# Designing a minibinder for a four-helix bundle protein

The target is a four-helix bundle protein from Eubacteriales.

Target sequence: MAVYKSRRKDAAAQFVADARELRKATVRIARKFPASYKYVTTGPLLQLASEVYMNALKGNSIYVHKDMSERDYELRHRYLAAATASADALLGEITFCYELVDDGNNFFRNKEEYERTFQTWTTLANNALSRLRGVMDSDKRRWNGYMRDRKAKTP

Starting minibinder: VRRYLTLAENRAQARRLAPLVRRAVERGITMSAFTRRHGFTRSERHTYLSLRIQYRMAYRAAQRR

Computed backbone of the complex, before any changes:
Amino acid sequence: MAVYKSRRKDAAAQFVADARELRKATVRIARKFPASYKYVTTGPLLQLASEVYMNALKGNSIYVHKDMSERDYELRHRYLAAATASADALLGEITFCYELVDDGNNFFRNKEEYERTFQTWTTLANNALSRLRGVMDSDKRRWNGYMRDRKAKTP
Amino acid sequence: VRRYLTLAENRAQARRLAPLVRRAVERGITMSAFTRRHGFTRSERHTYLSLRIQYRMAYRAAQRR
């Protein structure tokens, strides 16, 4: 009864959407890179963006609820932590790409085009990273509450 | 120990970094040259990048006028 079980549409849906938008932007922007950058920047960028999205999806498949097992909580946390690590690394890689362009290796058509591109890209990366961290914090607070409630019910 | 800053801490960091960003952009100092000098934390580097992009766009627009 997937429809009967209430779906969390707030932070959970949003963190997957943010990861998806980050991956879409990374694919679009990395295609603009010269072929000579393929192994240095394009490959790493695409891999990291895929990891963010795929691990966000995996974490989201594990439902947070009052009766969840510790094993399921830990598994969800591992996926979200992996997504977070990849998002953080992706932001670092985006920063590296900016430095290359800023140091005079600008392959964009004009300076304003590349700056707007990096503004959008870093915003999406920061949104995804912040959202993932927030979900993990919320999960921990919920889990701690469930553990306290279970202890109170076991006199 | 927290791995990331609160909203208030991020705002305070941005206020501290803003004049440095402004000066670097106006002097034409690259991001790599500037961050080499200042020993930024990861958080500071990301904030600097965000502010630098915003300021460079505004600065270039003003120069064209």
């Amino acid at each position: 009864m997937a429809v009967y079980k209430s779906r969390r549409k707030d932070a959970a849906a949003q963190f997957v959407a943010d990861a998806r938008e980050l991956r879409k932007a990374t694919v679009r922007i990395a295609r603009k890179f010269p072929a000579s950058y393929k192994y240095v920047t394009t490959g790493p960028l695409l891999q990291l963006a895929s990891e963010v999205y795929m691990n966000a999806l995996k974490g989201n498949s594990i439902y947070v609820h009052k009766d969840m097992s510790e094993r399921d909580y830990e598994l969800r946390h591992r996926y979200l932590a992996a997504a977070t690590a990849s998002a953080d690394a992706l932001l670092g890689e985006i920063t590296f790409c900016y430095e290359l362009v800023d140091d005079g290796n600008n392959f964009f058509r004009n300076k304003e085009e590349y700056e707007r591109t990096f503004q959008t890209w870093t915003t999406l990366a920061n949104n995804a990273l912040s959202r993932l961290r927030g979900v993990m914090d919320s999960d921990k607070r919920r889990w701690n509450g469930y553990m306290r409630d279970r202890k109170a019910k076991t006199p | 120990v927290r791995r990331y800053l609160t909203l208030a801490e991020n705002r305070a960091q941005a206020r501290r970094l803003a004049p440095l960003v402004r000066r670097a952009v106006e002097r034409g100092i690259t991001m790599s040259a500037f961050t080499r000098r200042h020993g930024f934390t990861r958080s500071e580097r990301h904030t600097y990048l965000s502010l630098r992009i915003q300021y460079r766009m505004a600065y270039r627009a003003a120069q064209r006028r």

All structures and binding effects described here come from computation, and none was measured in a lab.

## Along the binder's third helix

Q: What does Met57Arg do to the starting design?

A: It is predicted to weaken binding. The binder's Met57 lies against the target's Glu115, Arg116 and Gln119, and with arginine there the complex cannot be modelled reliably. A positive charge might suit Glu115, but it would also sit near Arg116, which may be the problem. The starting design remains the current lead.

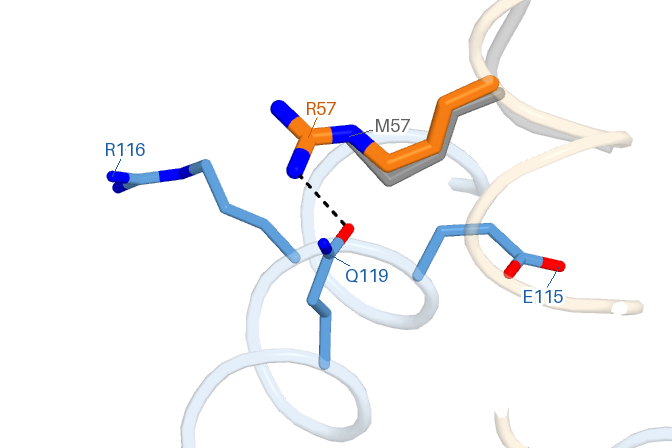
Met57Arg beside the target's Glu115, Arg116 and Gln119, with the old side chain in gray, the new one in orange and target residues in blue. Here and below, any dashes link polar atoms that lie close in one sampled model; the text counts only contacts that most of the models share.

Q: How does Arg42Glu/Arg52Met fare?

A: Predicted affinity is lower, and the pair is dropped. The binder's Arg42 forms a salt bridge with the target's Asp88, while Arg52 bridges to Asp102 and both rests on and hydrogen-bonds to Tyr98. The variant has no dependable pose. Glutamate would likely repel Asp88 and methionine cannot make a salt bridge, so either mutation could be responsible.

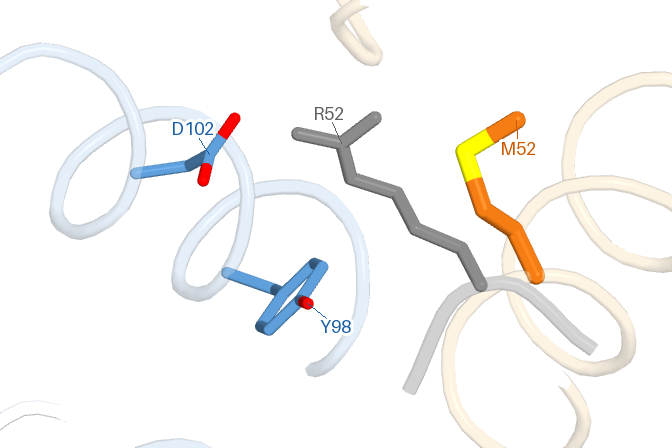
Arg52Met with the target's Tyr98 and Asp102.

Q: What about Arg45Gln?

A: This mutation is computed to be strongly unfavorable and is not kept. The binder's Arg45 leans on the target's Thr95, and the glutamine version yields no convincing complex. That modest contact hardly explains so large a loss, though arginine's charge may matter on this acidic face.

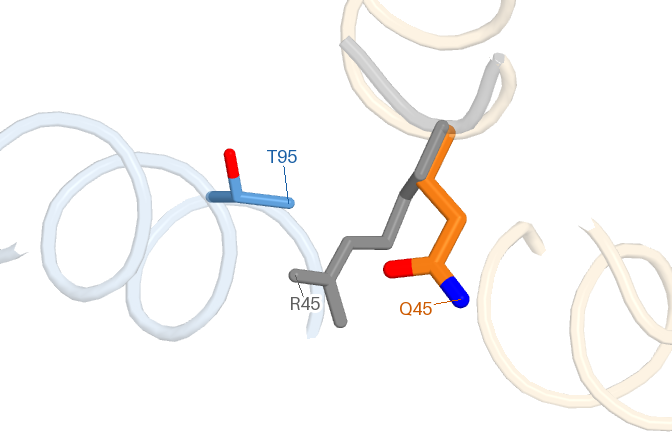
Arg45Gln overlaid on the earlier design's pose, near the target's Thr95.

## Helix 2 and the far end of helix 3

Q: What comes of Met31Phe/Arg60Met?

A: The pair is predicted to strengthen binding and becomes the current lead. In the binder's helix 2, Met31 touches the target's Tyr98 and Glu99. Phenylalanine keeps those contacts and the backbone hydrogen bond to Asp102, and also packs against Thr95 and Asp102.

In helix 3, Arg60 touches the target's Lys111 and forms a salt bridge with Glu115. Methionine gives up the bridge and lies across Lys111, Glu112 and Glu115. Elsewhere, the binder's Arg42 stops packing against Asp88 but keeps its salt bridge. This round alone cannot divide the credit between the mutations.

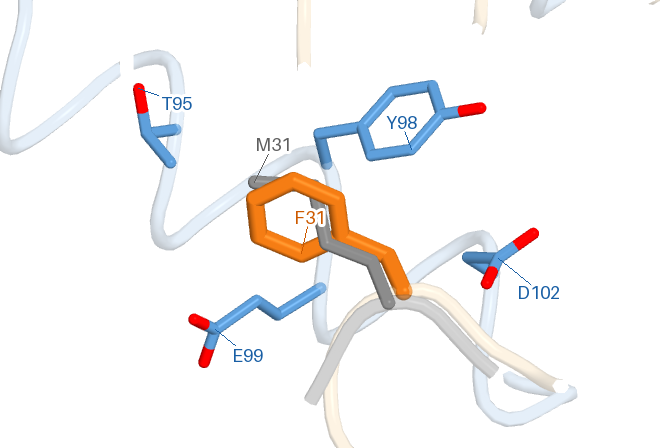
Met31Phe among the target's Thr95, Tyr98, Glu99 and Asp102.

Q: What happens with Phe31Met, which restores the original residue?

A: The reversal is predicted to be harmful, so Phe31 stays. Methionine retains the backbone bond to the target's Asp102, but its packing shrinks to Tyr98. Since the binder's Met60 is unchanged, this isolates a benefit from phenylalanine, whose broad, rigid ring probably covers the patch better than a flexible chain.

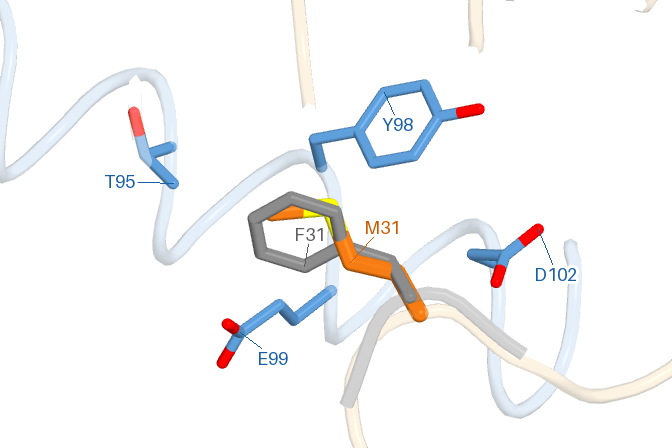
Phe31Met with the target's Thr95, Tyr98, Glu99 and Asp102.

## The N-terminal loop and the contacts around Tyr98

Q: Does Tyr4Arg make a difference?

A: Predicted affinity is about the same, and the current lead stands. Tyr4, in the binder's N-terminal loop, rests on the target's Arg133, whereas arginine only grazes Asp137. The tyrosine contact therefore appears to be dispensable.

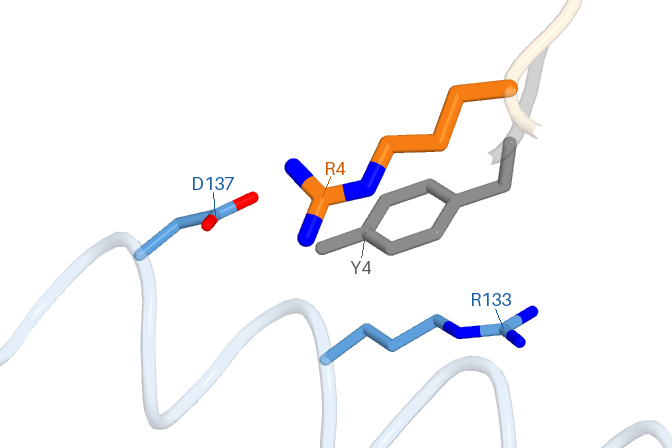
Tyr4Arg near the target's Arg133 and Asp137.

Q: And Tyr4Asp/Arg52Ala?

A: Together they are predicted to weaken binding severely and are discarded. No reliable pose emerges. Aspartate removes the ring that meets the target's Arg133, and alanine is too short to reproduce the binder's Arg52 contacts with Tyr98 and Asp102. Position 4 has already tolerated a change, so Arg52 is the likelier cause, although aspartate could bring problems of its own.

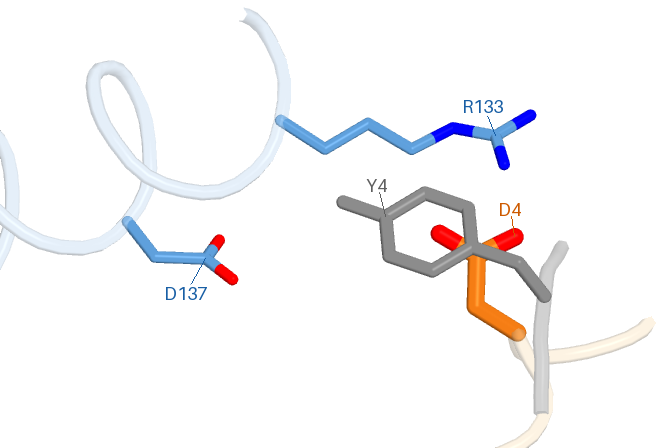
Tyr4Asp overlaid on the earlier design's pose, with the target's Arg133 and Asp137.

Q: How does the design respond to Phe31Trp/Met57Gln?

A: Predicted affinity falls sharply, so neither is adopted. The variant cannot be placed on the target with confidence. Tryptophan may be too bulky where the binder's Phe31 meets the target's Thr95, Tyr98, Glu99 and Asp102. Glutamine, meanwhile, puts a polar tip where Met57 offers a nonpolar surface to Glu115, Arg116 and Gln119. Their effects cannot be separated.

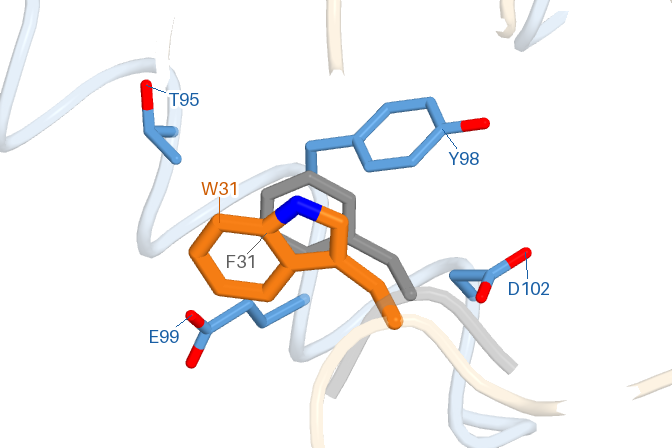
Phe31Trp overlaid on the earlier design's pose, among the target's Thr95, Tyr98, Glu99 and Asp102.

## The long side chains of helix 3

Q: What is the effect of Arg45Ser/Met60Thr?

A: It is computed to be very unfavorable, leaving the current lead in place. In that lead, the binder's Arg45 touches the target's Thr95 and also forms a salt bridge with Glu99, while Met60 spans Lys111, Glu112 and Glu115. Neither serine nor threonine makes a lasting contact, presumably because both are too short. This fits the loss predicted for Arg45Gln, but does not reveal threonine's share.

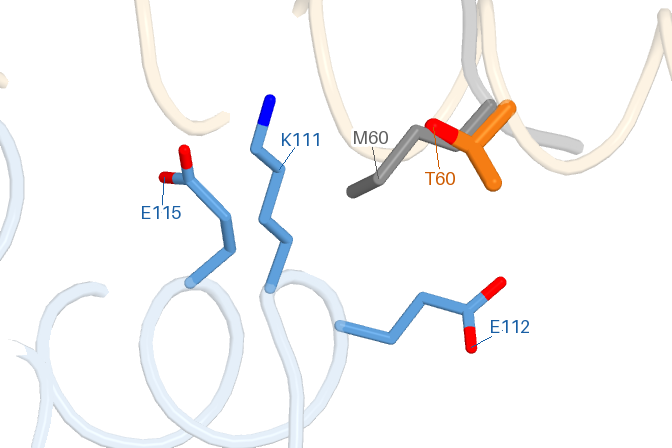
Met60Thr with the target's Lys111, Glu112 and Glu115.

## Helix 1 and the N-terminal loop

Q: What does Ala14Glu do?

A: It is predicted to be harmless but brings no clear gain, and is not carried forward. Neither alanine nor glutamate at this position in the binder's helix 1 stays in touch with the target, which probably explains the indifference.

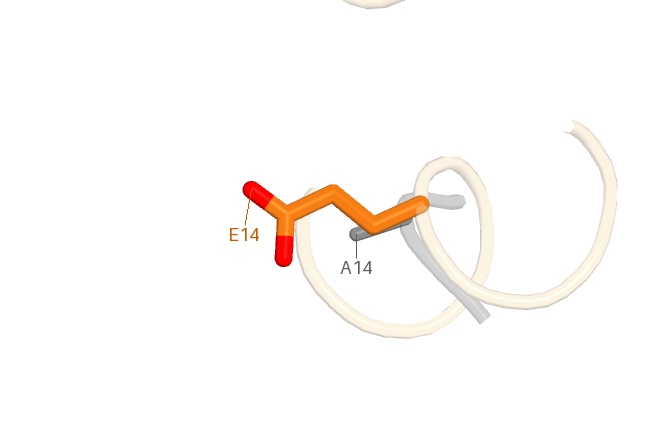
Ala14Glu, with no target residue close enough to be drawn.

Q: Where does Tyr4Gly/Arg52His leave the design?

A: Its predicted affinity is much lower, and the pair is set aside. The model finds no trustworthy binding arrangement. Glycine removes the side chain that meets the target's Arg133 and may loosen the loop. Histidine is shorter than arginine and mostly neutral, making it a poor substitute for the binder's Arg52 beside Tyr98 and Asp102.

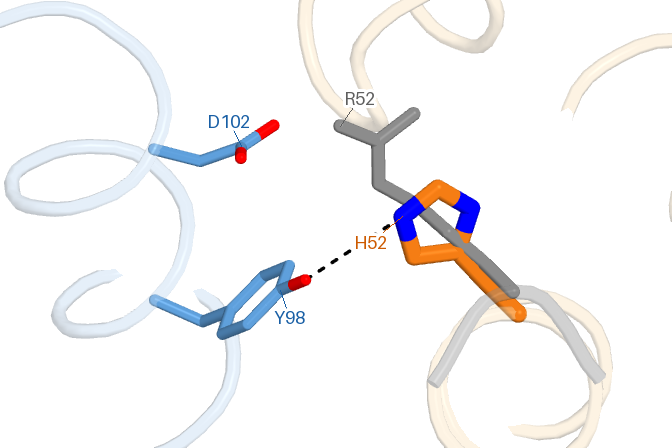
Arg52His with the target's Tyr98 and Asp102.

## The arginines facing Asp102 and Asp88

Q: How does Arg52Glu/Arg56His turn out?

A: This combination is predicted to be very harmful and is rejected. Both binder arginines form salt bridges with the target's Asp102. Arg56 also bridges to and packs on Glu115 and hydrogen-bonds to Tyr114, despite lying near the positive Lys111. The variant has no credible pose, plausibly because it dismantles this network and points a negative charge at Asp102. Every variant lacking Arg52 has lower predicted affinity, though each carries a second mutation.

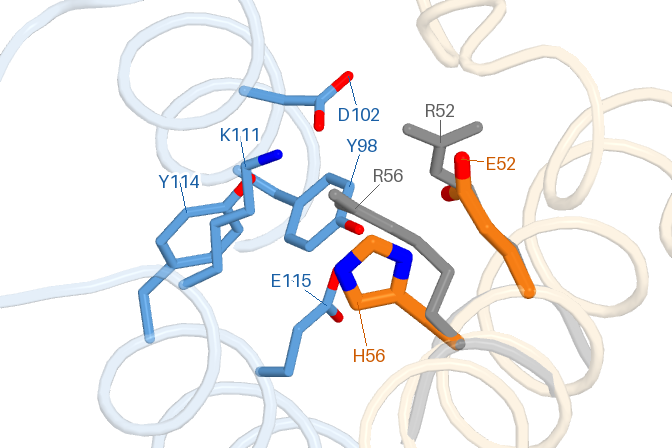
Arg52Glu/Arg56His overlaid on the earlier design's pose, with the target's Tyr98, Asp102, Lys111, Tyr114 and Glu115.

Q: What follows from Arg42Lys?

A: Predicted binding is essentially unchanged, and the current lead keeps Arg42. Lysine makes the same salt bridge with the target's Asp88, suggesting that either long, positive side chain will serve.

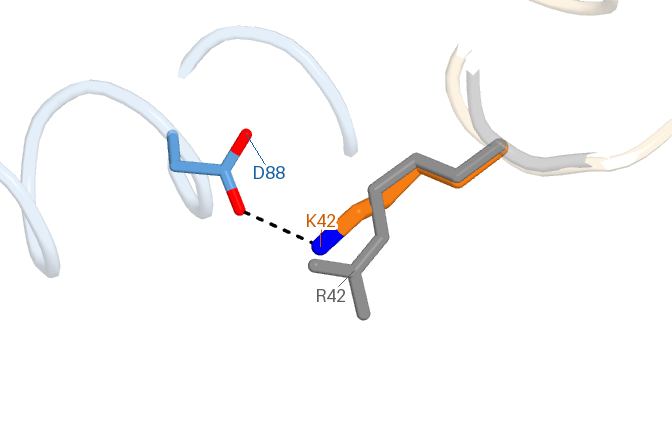
Arg42Lys beside the target's Asp88.

## The helix 3 face from Leu91 to Gln119

Q: What does His46Leu bring?

A: It is predicted to be helpful and joins the current lead. The binder's histidine and its replacement both pack against the target's Leu91, so there is no new partner. The gain may come from matching one nonpolar side chain with another, and from leucine's greater preference for helices.

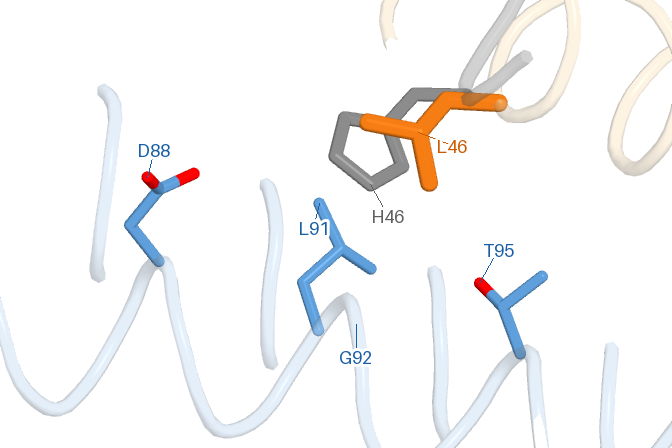
His46Leu with the target's Asp88, Leu91, Gly92 and Thr95.

Q: And Met57Leu?

A: Predicted affinity is higher, making this the current lead. Leucine touches the same target residues as methionine, Glu115, Arg116 and Gln119, so the contacts alone do not explain the gain. Those polar residues have nonpolar carbon stems, against which a less flexible leucine may settle more easily. A preference for nonpolar packing would also fit the arginine and glutamine results at this binder position.

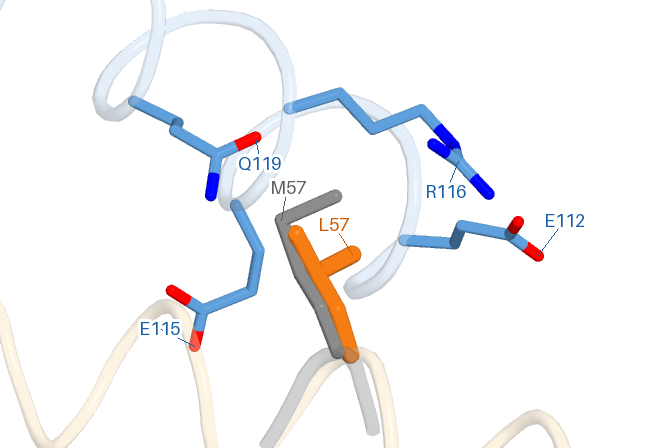
Met57Leu with the target's Glu112, Glu115, Arg116 and Gln119.

Q: What happens with Met60Glu?

A: The mutation is computed to be unfavorable, so Met60 stays. Methionine lies across the target's Lys111, Glu112 and Glu115, but glutamate touches only Lys111. The two target glutamates probably repel it, while an uncharged side chain can rest on the whole mixed patch.

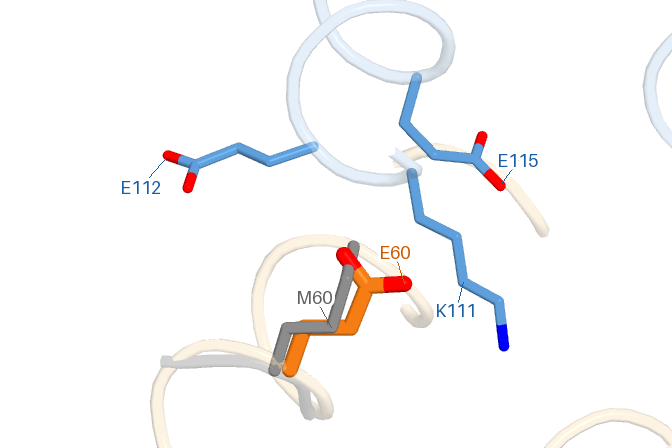
Met60Glu with the target's Lys111, Glu112 and Glu115.

Q: How does Phe31Val/Leu46Ser fare?

A: It is predicted to weaken binding greatly and is not kept. No well-defined complex is found. Valine probably cannot cover the target surface from Thr95 to Asp102 as the binder's Phe31 does, and small, polar serine offers little to the target's Leu91. Either or both could drive the loss.

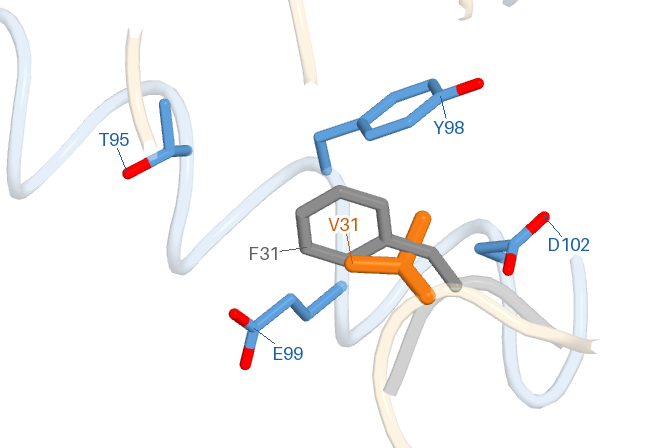
Phe31Val with the target's Thr95, Tyr98, Glu99 and Asp102.

## What this target wants

The best design overall carries Met31Phe/His46Leu/Met57Leu/Arg60Met. Its predicted binding is far stronger than that of the starting design, and its interface is modelled with confidence.

Final sequence: VRRYLTLAENRAQARRLAPLVRRAVERGITFSAFTRRHGFTRSERLTYLSLRIQYRLAYMAAQRR

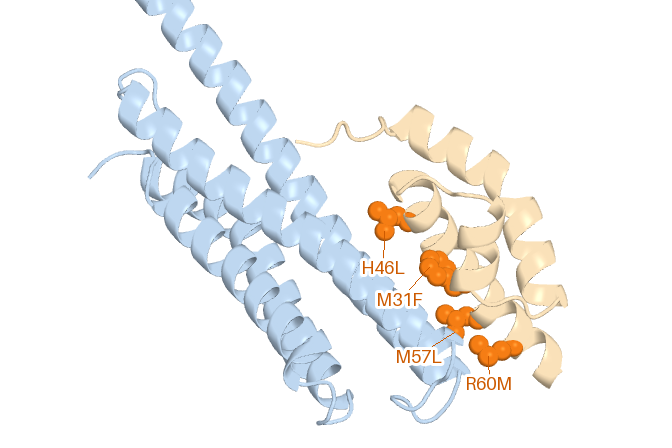
The final complex, with the target in pale blue, the binder in pale orange and the side chains that differ from the start as orange spheres.

The predictions favor nonpolar packing alongside well-placed positive charges. On the binder, that means phenylalanine at 31 against the target's Tyr98 and its neighbors, leucine at 46 against Leu91, and leucine at 57 against Glu115, Arg116 and Gln119. Methionine at 60 suits the target's Lys111, Glu112 and Glu115, although its advantage over arginine is never isolated. The binder's Leu49 and Ile53 also pack around the target's Tyr98, but are untested.

For charge, the predictions favor keeping the binder's Arg52 and Arg56 facing the target's Asp102, on the evidence of paired mutations, and arginine or lysine at 42 facing Asp88. Arg45 is worth retaining too, even though it is not among the final model's contacts. Binder positions 4 and 14 look more forgiving.

The computed results argue against arginine at binder position 57, glutamate at 60, glutamine at 45 and a return to methionine at 31. More tentatively, they discourage acidic residues opposite the target's aspartates, tryptophan at 31, and short side chains at 31, 45, 46, 52 or 60.